User: What surface of the target does this nanobody cover? The target is a NirD/YgiW/YdeI family stress tolerance protein from Pseudomonadota.

Target sequence: MKQILAGAALTLIASGAIAAEPAGGFRGPDSLRLVTVAEAGQLGDDTAVKLQGHIVKALGDEKYEFRDETGTITVEIEREKWNGVEATPDTLVEIQGEIDKDWYRSGVEVEVDGVRLVQ

Starting nanobody: QVQLVESGGGLVQAGGSLRLSCAASGFTISDATPHWYRQAPGKEREWVAAITAKEGTTHYADSVKGRFTISRDNAKNTVYLQMNSLKPEDTAVYYCNVKYFLSRTDIDDYWGQGTQVTVSS

Predicted starting complex, target first:
Amino acid sequence: MKQILAGAALTLIASGAIAAEPAGGFRGPDSLRLVTVAEAGQLGDDTAVKLQGHIVKALGDEKYEFRDETGTITVEIEREKWNGVEATPDTLVEIQGEIDKDWYRSGVEVEVDGVRLVQ
Amino acid sequence: QVQLVESGGGLVQAGGSLRLSCAASGFTISDATPHWYRQAPGKEREWVAAITAKEGTTHYADSVKGRFTISRDNAKNTVYLQMNSLKPEDTAVYYCNVKYFLSRTDIDDYWGQGTQVTVSS
């Protein structure tokens, strides 16, 4: 009766990506706005969001290219924020974080607070 | 060779309507994600609308929701922007942009030449 479906992504923990323990507080459904990459580009600085898509390329300095059906956006994911997730360009993930805009940089980035697999 | 050609711009009174067209050649529009952008003089280019490949899910900037409709006609390899209830602040050059997903890691990004929309008060 043991069925092992394609949950292999949950059994793989990158040796260099040590998940930080959550601080406590509420765990459960949230009301974060789920947006596309295109929609994220029009949002104000510090807006809390979720996006679903793929992390397709490492850019260095803990930055990655994130992609969905509408385009690409740069995301910053500190080692601890990966939550033990290992992702390839084919892995569908959900990221949550805040819109990051700065006067000295064109374009919008997302500062990621957490990554999880979408099943 | 990929080409995107916008048309349908012009001068219109506030409250009026225009329909922009973006005719694509060199690729199949239903395999790509078209966008419309606009740029007013002295301002940064801003995103307006998108329609996704295959299922055709539409997305809009907050400033145009309820007034603008993006659509496509796959038989004509053309994407449209229907602009209703136009305001002077909609005055801009409108650009067709198409994101073509070659693979999960590669995306091409194509732009048209733009078409001027001028809304008089």
């Amino acid at each position: 009766m043991k069925q092992i479906l394609a949950g292999a992504a949950l059994t793989l923990i990158a040796s260099g990506a040590i998940a930080a323990e959550p601080a406590g507080g509420f765990r459960g459904p949230d009301s974060l706005r789920l947006v596309t990459v295109a929609e994220a580009g029009q949002l104000g600085d510090d807006t809390a969001v979720k996006l679903q898509g793929h992390i397709v390329k490492a850019l260095g300095d803990e930055k990655y290219e994130f992609r969905d059906e509408t385009g690409t956006i740069t995301v910053e994911i500190e080692r601890e924020k990966w939550n033990g997730v290992e992702a390839t360009p084919d892995t569908l993930v959900e990221i949550q974080g805040e819109i990051d805009k700065d006067w000295y940089r064109s374009g919008v980035e997302v500062e990621v607070d957490g990554v999880r697999l979408v099943q | 060779q990929v080409q995107l050609v916008e048309s349908g711009g012009g001068l219109v009174q506030a409250g009026g309507s225009l329909r922009l067209s973006c005719a694509a050649s060199g690729f199949t529009i239903s395999d790509a994600t078209p966008h419309w952008y606009r740029q007013a003089p002295g301002k940064e280019r801003e995103w307006v609308a998108a329609i996704t490949a295959k299922e055709g899910t539409t997305h809009y900037a907050d400033s145009v929701k309820g007034r603008f409709t993006i659509s496509r006609d796959n038989a004509k390899n053309t994407v449209y922007l229907q602009m209703n209830s136009l305001k002077p602040e909609d005055t801009a050059v409108y650009y067709c942009n198409v994101k073509y997903f070659l693979s999960r890691t590669d995306i091409d990004d194509y732009w048209g030449q733009g078409t001027q929309v001028t809304v008089s008060s």

Advisor: It covers a short helix bearing Ala38, Glu39 and Gln42, the strands and turn from Arg67 to Thr72, and a patch formed by His54, Pro89 and Asp90. The nanobody's framework meets the helix, CDR1 and CDR2 meet the turn, and CDR3 reaches from there to the patch. Numbering runs sequentially along each chain, without an antibody scheme.

All structures and binding changes here are computed, not observed. Each variant carries mutations in the nanobody and is compared with the parent sequence, the best design up to that point.

User: What happens with T52R and R104E?

Advisor: Computed binding goes down sharply. In the parent sequence, CDR2's Thr52 rests against the target's Glu69, while CDR3's Arg104 touches His54 and Pro89 and forms a salt bridge with Asp90. The variant has no reliable pose. Glutamate may repel Asp90, though the bulkier Arg52 could also contribute.

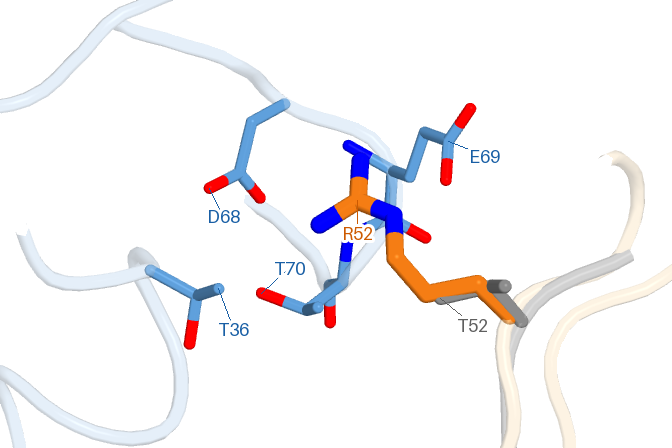
T52R overlaid on the parent pose near target Glu69 and Thr70, with the old side chain gray, the new one orange and target residues blue. Only one of the repeated predictions is pictured each time, with dashes for its possible hydrogen bonds; the description keeps to bonds found in a majority of the models.

User: What about F101R with R104K?

Advisor: The pair is predicted to be very harmful, and its placement is uncertain. Phe101 in CDR3 normally lies against the target's Arg67 and Glu69, so arginine there could bring like charges together. Lys104 stays positive but lacks arginine's flat, hydrogen-bonding guanidinium group.

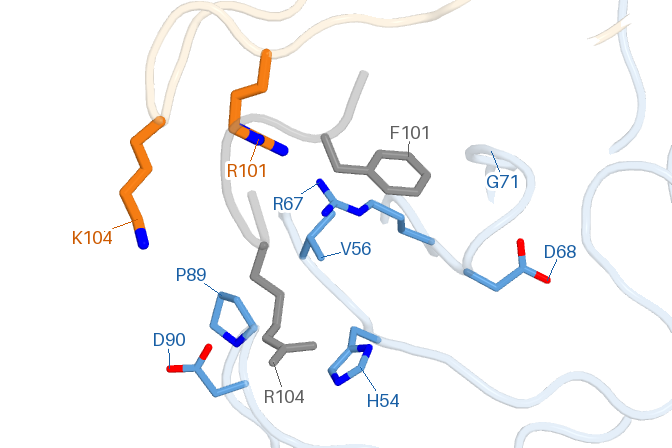
F101R and R104K overlaid on the parent pose near target His54, Arg67 and Asp90.

User: And F101L with R104Y?

Advisor: Predicted affinity decreases greatly, with no dependable pose. Leucine keeps position 101 hydrophobic but gives up the ring, and tyrosine cannot form a salt bridge with the target's Asp90. Either loss might matter.

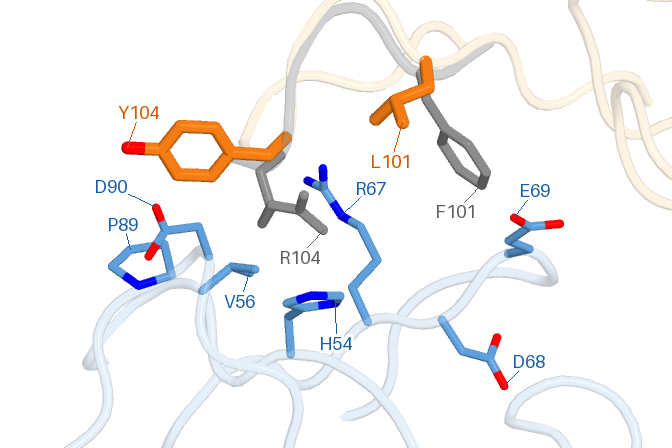
F101L and R104Y near target Arg67, Glu69 and Asp90.

User: How do S103T and R104V fare?

Advisor: Computed binding goes down, and the model cannot settle the complex. The backbones of the nanobody's Ser103 and Arg104 both hydrogen-bond to the target's Arg67 in the parent sequence. Two branched side chains might disturb that arrangement, and valine has no charge to offer Asp90.

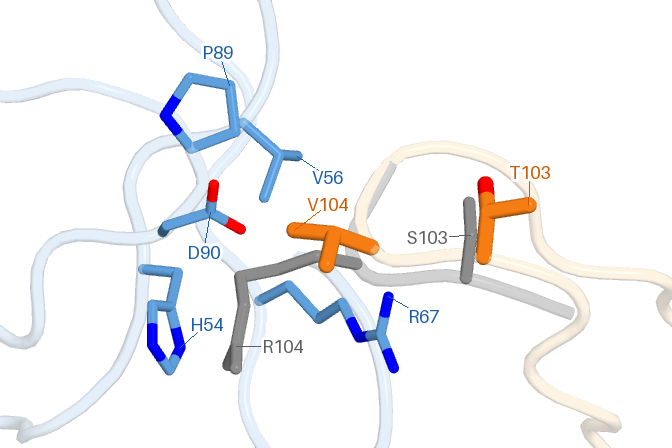
S103T and R104V near target His54, Arg67 and Asp90.

User: What do L102P and D106E do?

Advisor: Predicted affinity increases greatly, and this variant becomes the parent sequence. Position 102 in CDR3 has no lasting target contact as either leucine or proline. Asp106 only grazes the target's Arg67, whereas Glu106 hydrogen-bonds to it through the backbone. Proline may hold the loop in a suitable shape, but neither mutation can be credited separately.

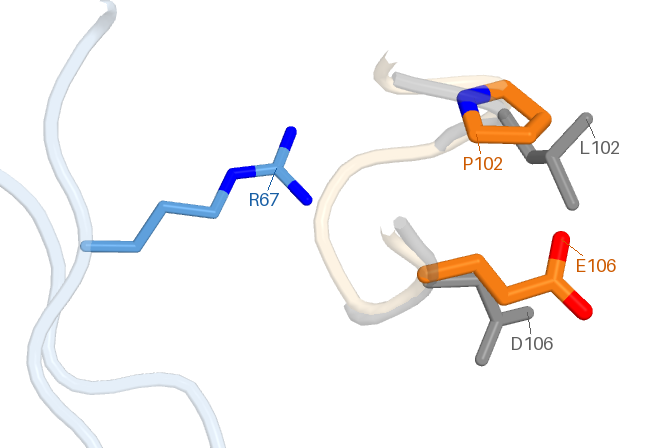
L102P and D106E with target Arg67.

User: What about S103T with R104S?

Advisor: This is predicted to be harmful. Both positions keep their backbone hydrogen bonds to the target's Arg67, but Ser104 loses arginine's contacts with His54 and Pro89 and its salt bridge to Asp90. That suggests the long, charged side chain adds something the backbone cannot.

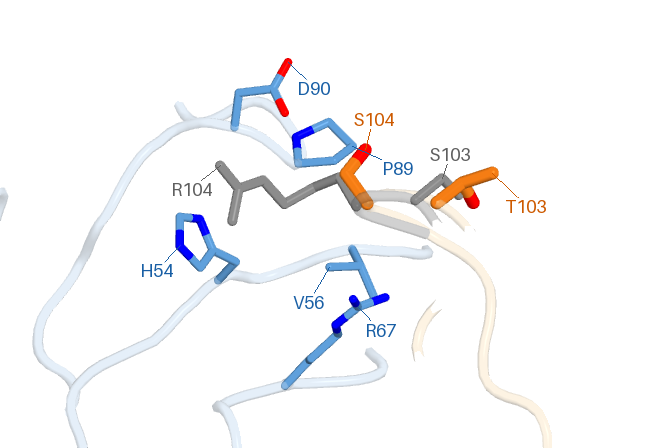
S103T and R104S near target Arg67, Pro89 and Asp90.

User: And K99S with S103G?

Advisor: Computed binding goes down steeply, leaving no trustworthy pose. Lys99 in CDR3 lies against the target's Gly71, which serine may be too short to reach. Glycine at 103 could also loosen the backbone that binds Arg67.

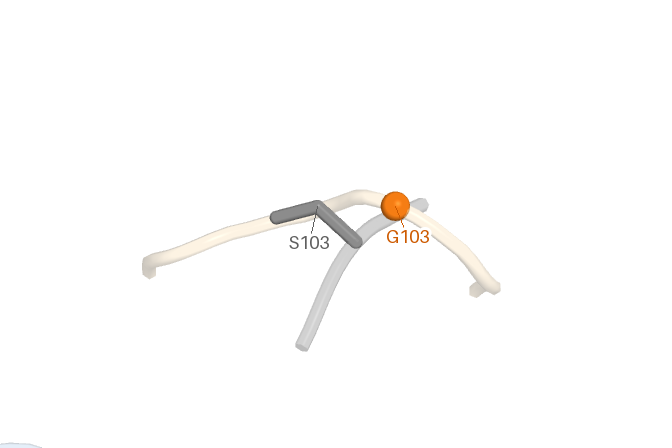
S103G overlaid on the parent pose, with no target residue close enough to draw.

User: How about R104P and E106D?

Advisor: Predicted affinity decreases. Both backbones still bond to the target's Arg67, but Pro104 gives up His54, Pro89 and Asp90, a plausible cost. The nanobody's Phe101 gains contact with Gly71, and its Lys65 no longer sits near the like-charged target Arg33, yet these shifts do not compensate.

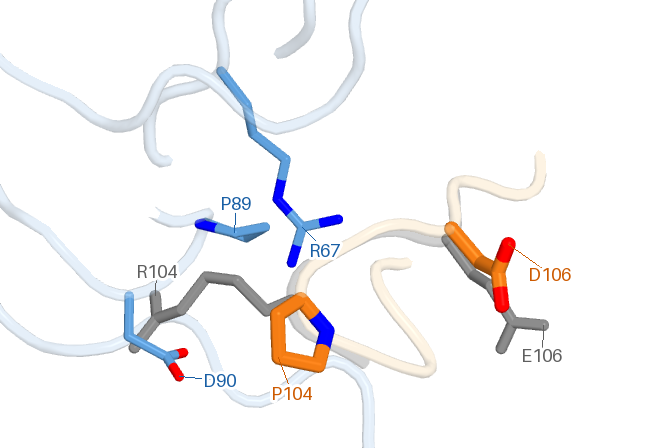
R104P and E106D near target Arg67, Pro89 and Asp90, with the parent overlaid on the variant's pose.

User: What happens with T52M and E106V?

Advisor: They are predicted to be very harmful, and no convincing pose emerges. Methionine may crowd the spot where the small Thr52 meets the target's Glu69. Valine removes a negative charge near Arg67 and might shift the backbone that bonds to it.

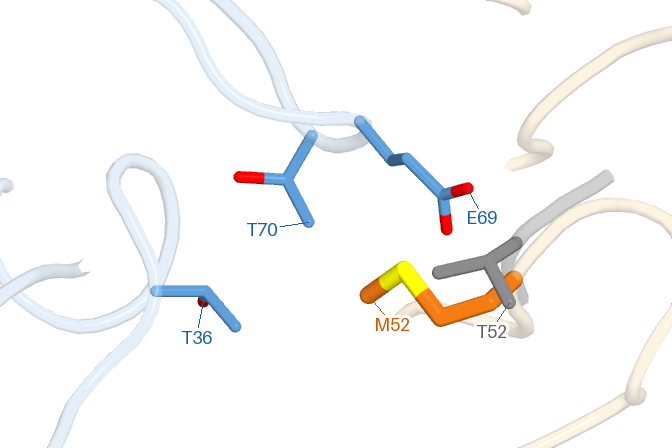
T52M near target Thr36, Glu69 and Thr70.

User: And K99Q with R104K?

Advisor: Computed binding goes down a long way, without a settled pose. Glutamine removes the charge from the side chain that meets the target's Gly71. Lys104 has now appeared in two poor variants, hinting that charge alone is insufficient beside Asp90, although both carry another mutation.

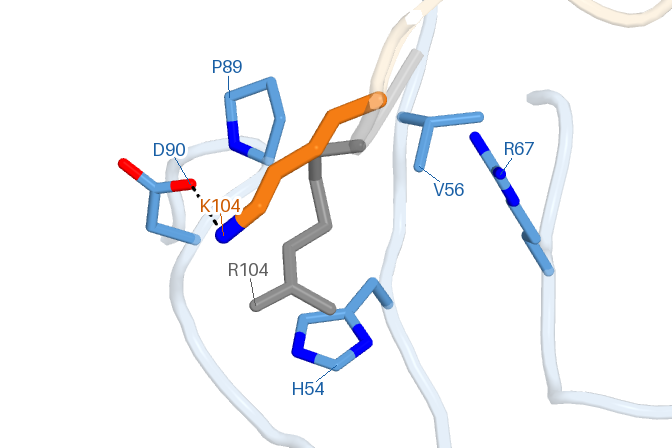
R104K near target His54, Pro89 and Asp90.

User: What do P34S and E55G do?

Advisor: They are predicted to be helpful, and both join the parent sequence. Neither position 34 in CDR1 nor 55 in CDR2 touches the target consistently, before or after, so contacts do not explain the gain. The loops may relax, or removing a glutamate may suit this acidic surface.

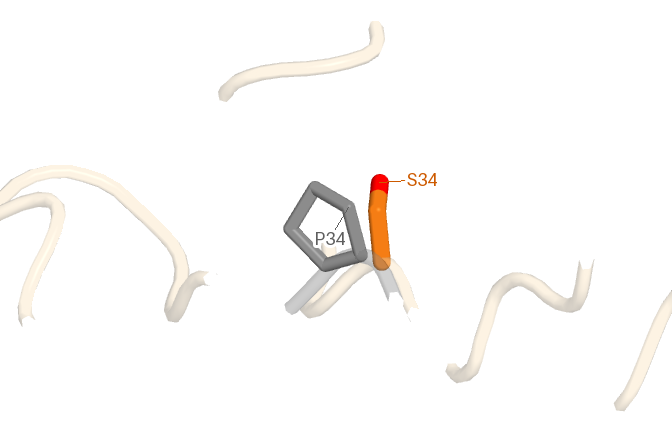
P34S, with no target residue close enough to draw.

User: How do R104D and I107W fare?

Advisor: Predicted affinity decreases sharply, and the pose is unresolved. Aspartate replaces the partner of the target's Asp90 with a like charge. Ile107 in CDR3 only brushes Arg67 and Thr72, and there may be no room for tryptophan.

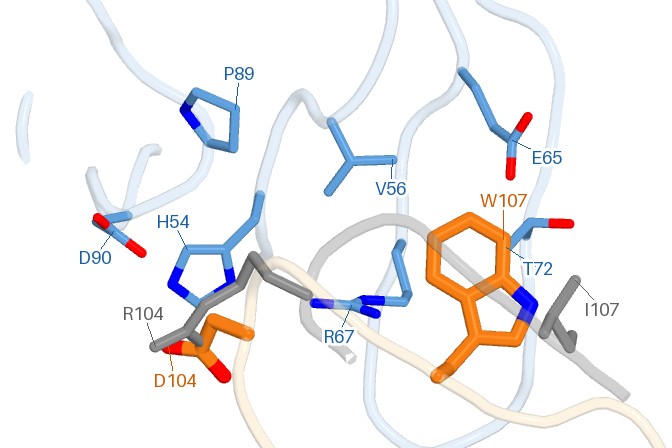
R104D and I107W near target Arg67, Thr72 and Asp90.

User: What about T52D with F101A?

Advisor: This combination is predicted to be very harmful and cannot be placed reliably. Asp52 would bring a negative charge up to the target's Glu69, while Ala101 removes the ring that covers Arg67 and Glu69.

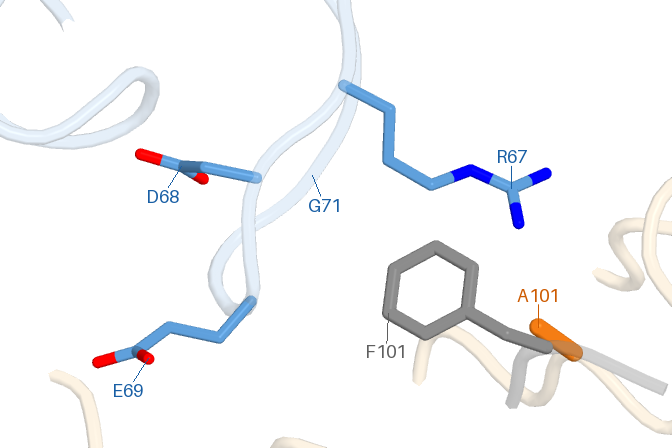
F101A overlaid on the parent pose near target Arg67 and Glu69.

User: And H35Y with F101N?

Advisor: Computed binding goes down heavily, with no credible pose. His35 in CDR1 nestles against the target's Thr70 and hydrogen-bonds to its backbone, a fit the longer tyrosine may spoil. Asparagine, like the other replacements for Phe101, lacks its aromatic face.

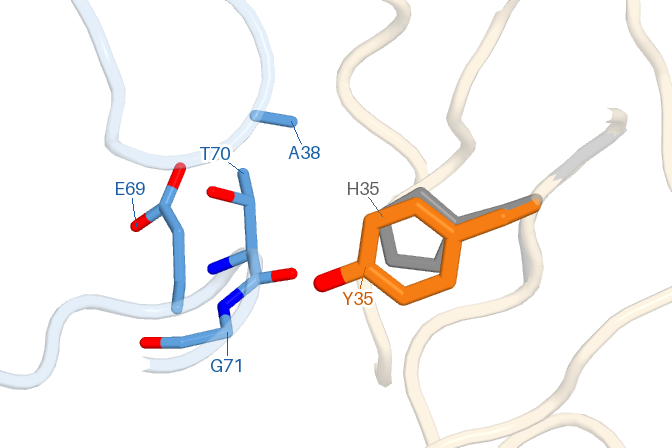
H35Y overlaid on the parent pose near target Thr70 and Gly71.

User: What happens with K99R and E106D?

Advisor: Predicted affinity decreases greatly. Arg99 exchanges lysine's contact with the target's Gly71 for a hydrogen bond to the Thr70 backbone, and the nanobody's Arg104 sits more snugly against Asp90. These contacts do not explain so large a drop. Asp106 keeps the backbone bond to Arg67, so that bond is not unique to glutamate.

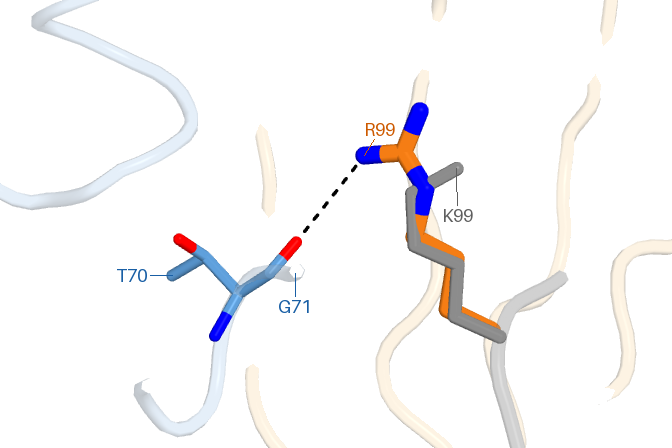
K99R near target Thr70 and Gly71.

User: How about R104P and I107T?

Advisor: The pair is predicted to be harmful. Thr107 gains a hydrogen bond to the target's Arg67, which isoleucine hardly touches. Pro104 keeps its backbone bond but again loses His54, Pro89 and Asp90, which probably outweighs the gain.

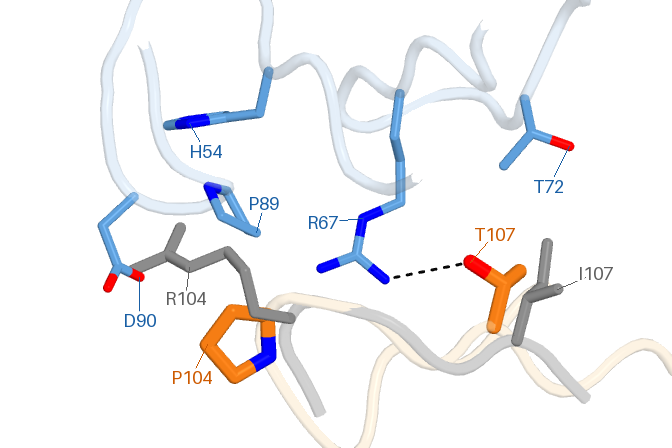
R104P and I107T near target Arg67, Thr72 and Asp90.

User: And K99R with T105D?

Advisor: Computed binding goes down markedly, and the placement is unreliable. Thr105 in CDR3 leans on the target's Pro89, so aspartate would put a charge against a nonpolar ring, near Asp90. Arg99 may also fit less well than lysine beside Gly71.

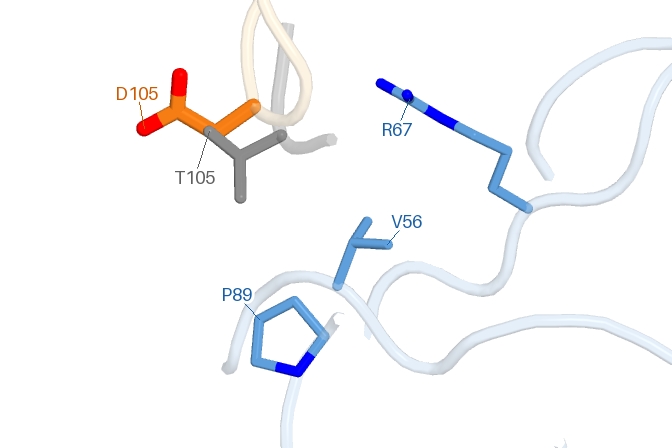
T105D overlaid on the parent pose near target Val56, Arg67 and Pro89.

User: Which design is best overall?

Advisor: The one carrying P34S, E55G, L102P and D106E. Its predicted affinity is far above that of the start, and its modelled interface is moderately confident.

Final nanobody: QVQLVESGGGLVQAGGSLRLSCAASGFTISDATSHWYRQAPGKEREWVAAITAKGGTTHYADSVKGRFTISRDNAKNTVYLQMNSLKPEDTAVYYCNVKYFPSRTEIDDYWGQGTQVTVSS

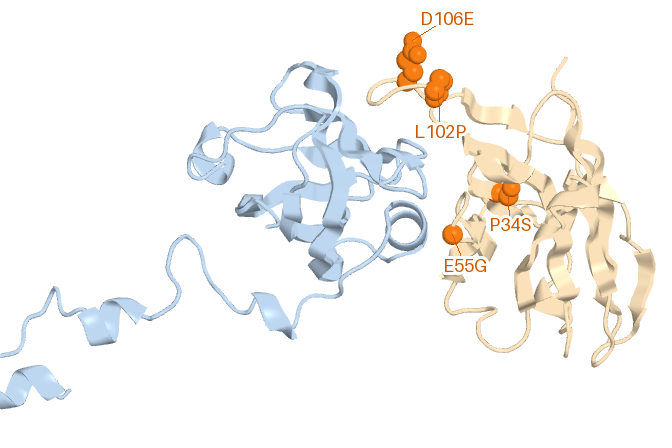
The final complex, with the target pale blue, the nanobody pale orange and the mutated side chains as orange spheres.

User: So what does this target want from a binder?

Advisor: The predictions favor a CDR3 whose backbone meets the target's Arg67 at positions 103, 104 and 106. They favor arginine at 104 to span His54, Pro89 and Asp90, an aromatic ring at 101 over Arg67 and Glu69, lysine at 99 against Gly71, and a small, neutral threonine at 105 against Pro89.

At the target's turn, the nanobody's Thr33 and His35 bond to the backbones of Glu69 and Thr70, and its compact Thr52 touches Glu69. Its Trp47 and Ala61 cover the helix and His59 meets Thr36, though these three and Thr33 are untested.

The predicted gains come from the margins of the interface: Pro102 with Glu106, and Ser34 with Gly55. The predictions argue against acidic side chains facing Glu69 or Asp90, extra bulk at 35 or 52, and even conservative swaps at 99 or 104. Because every variant changes two residues, these single-position preferences remain inferences.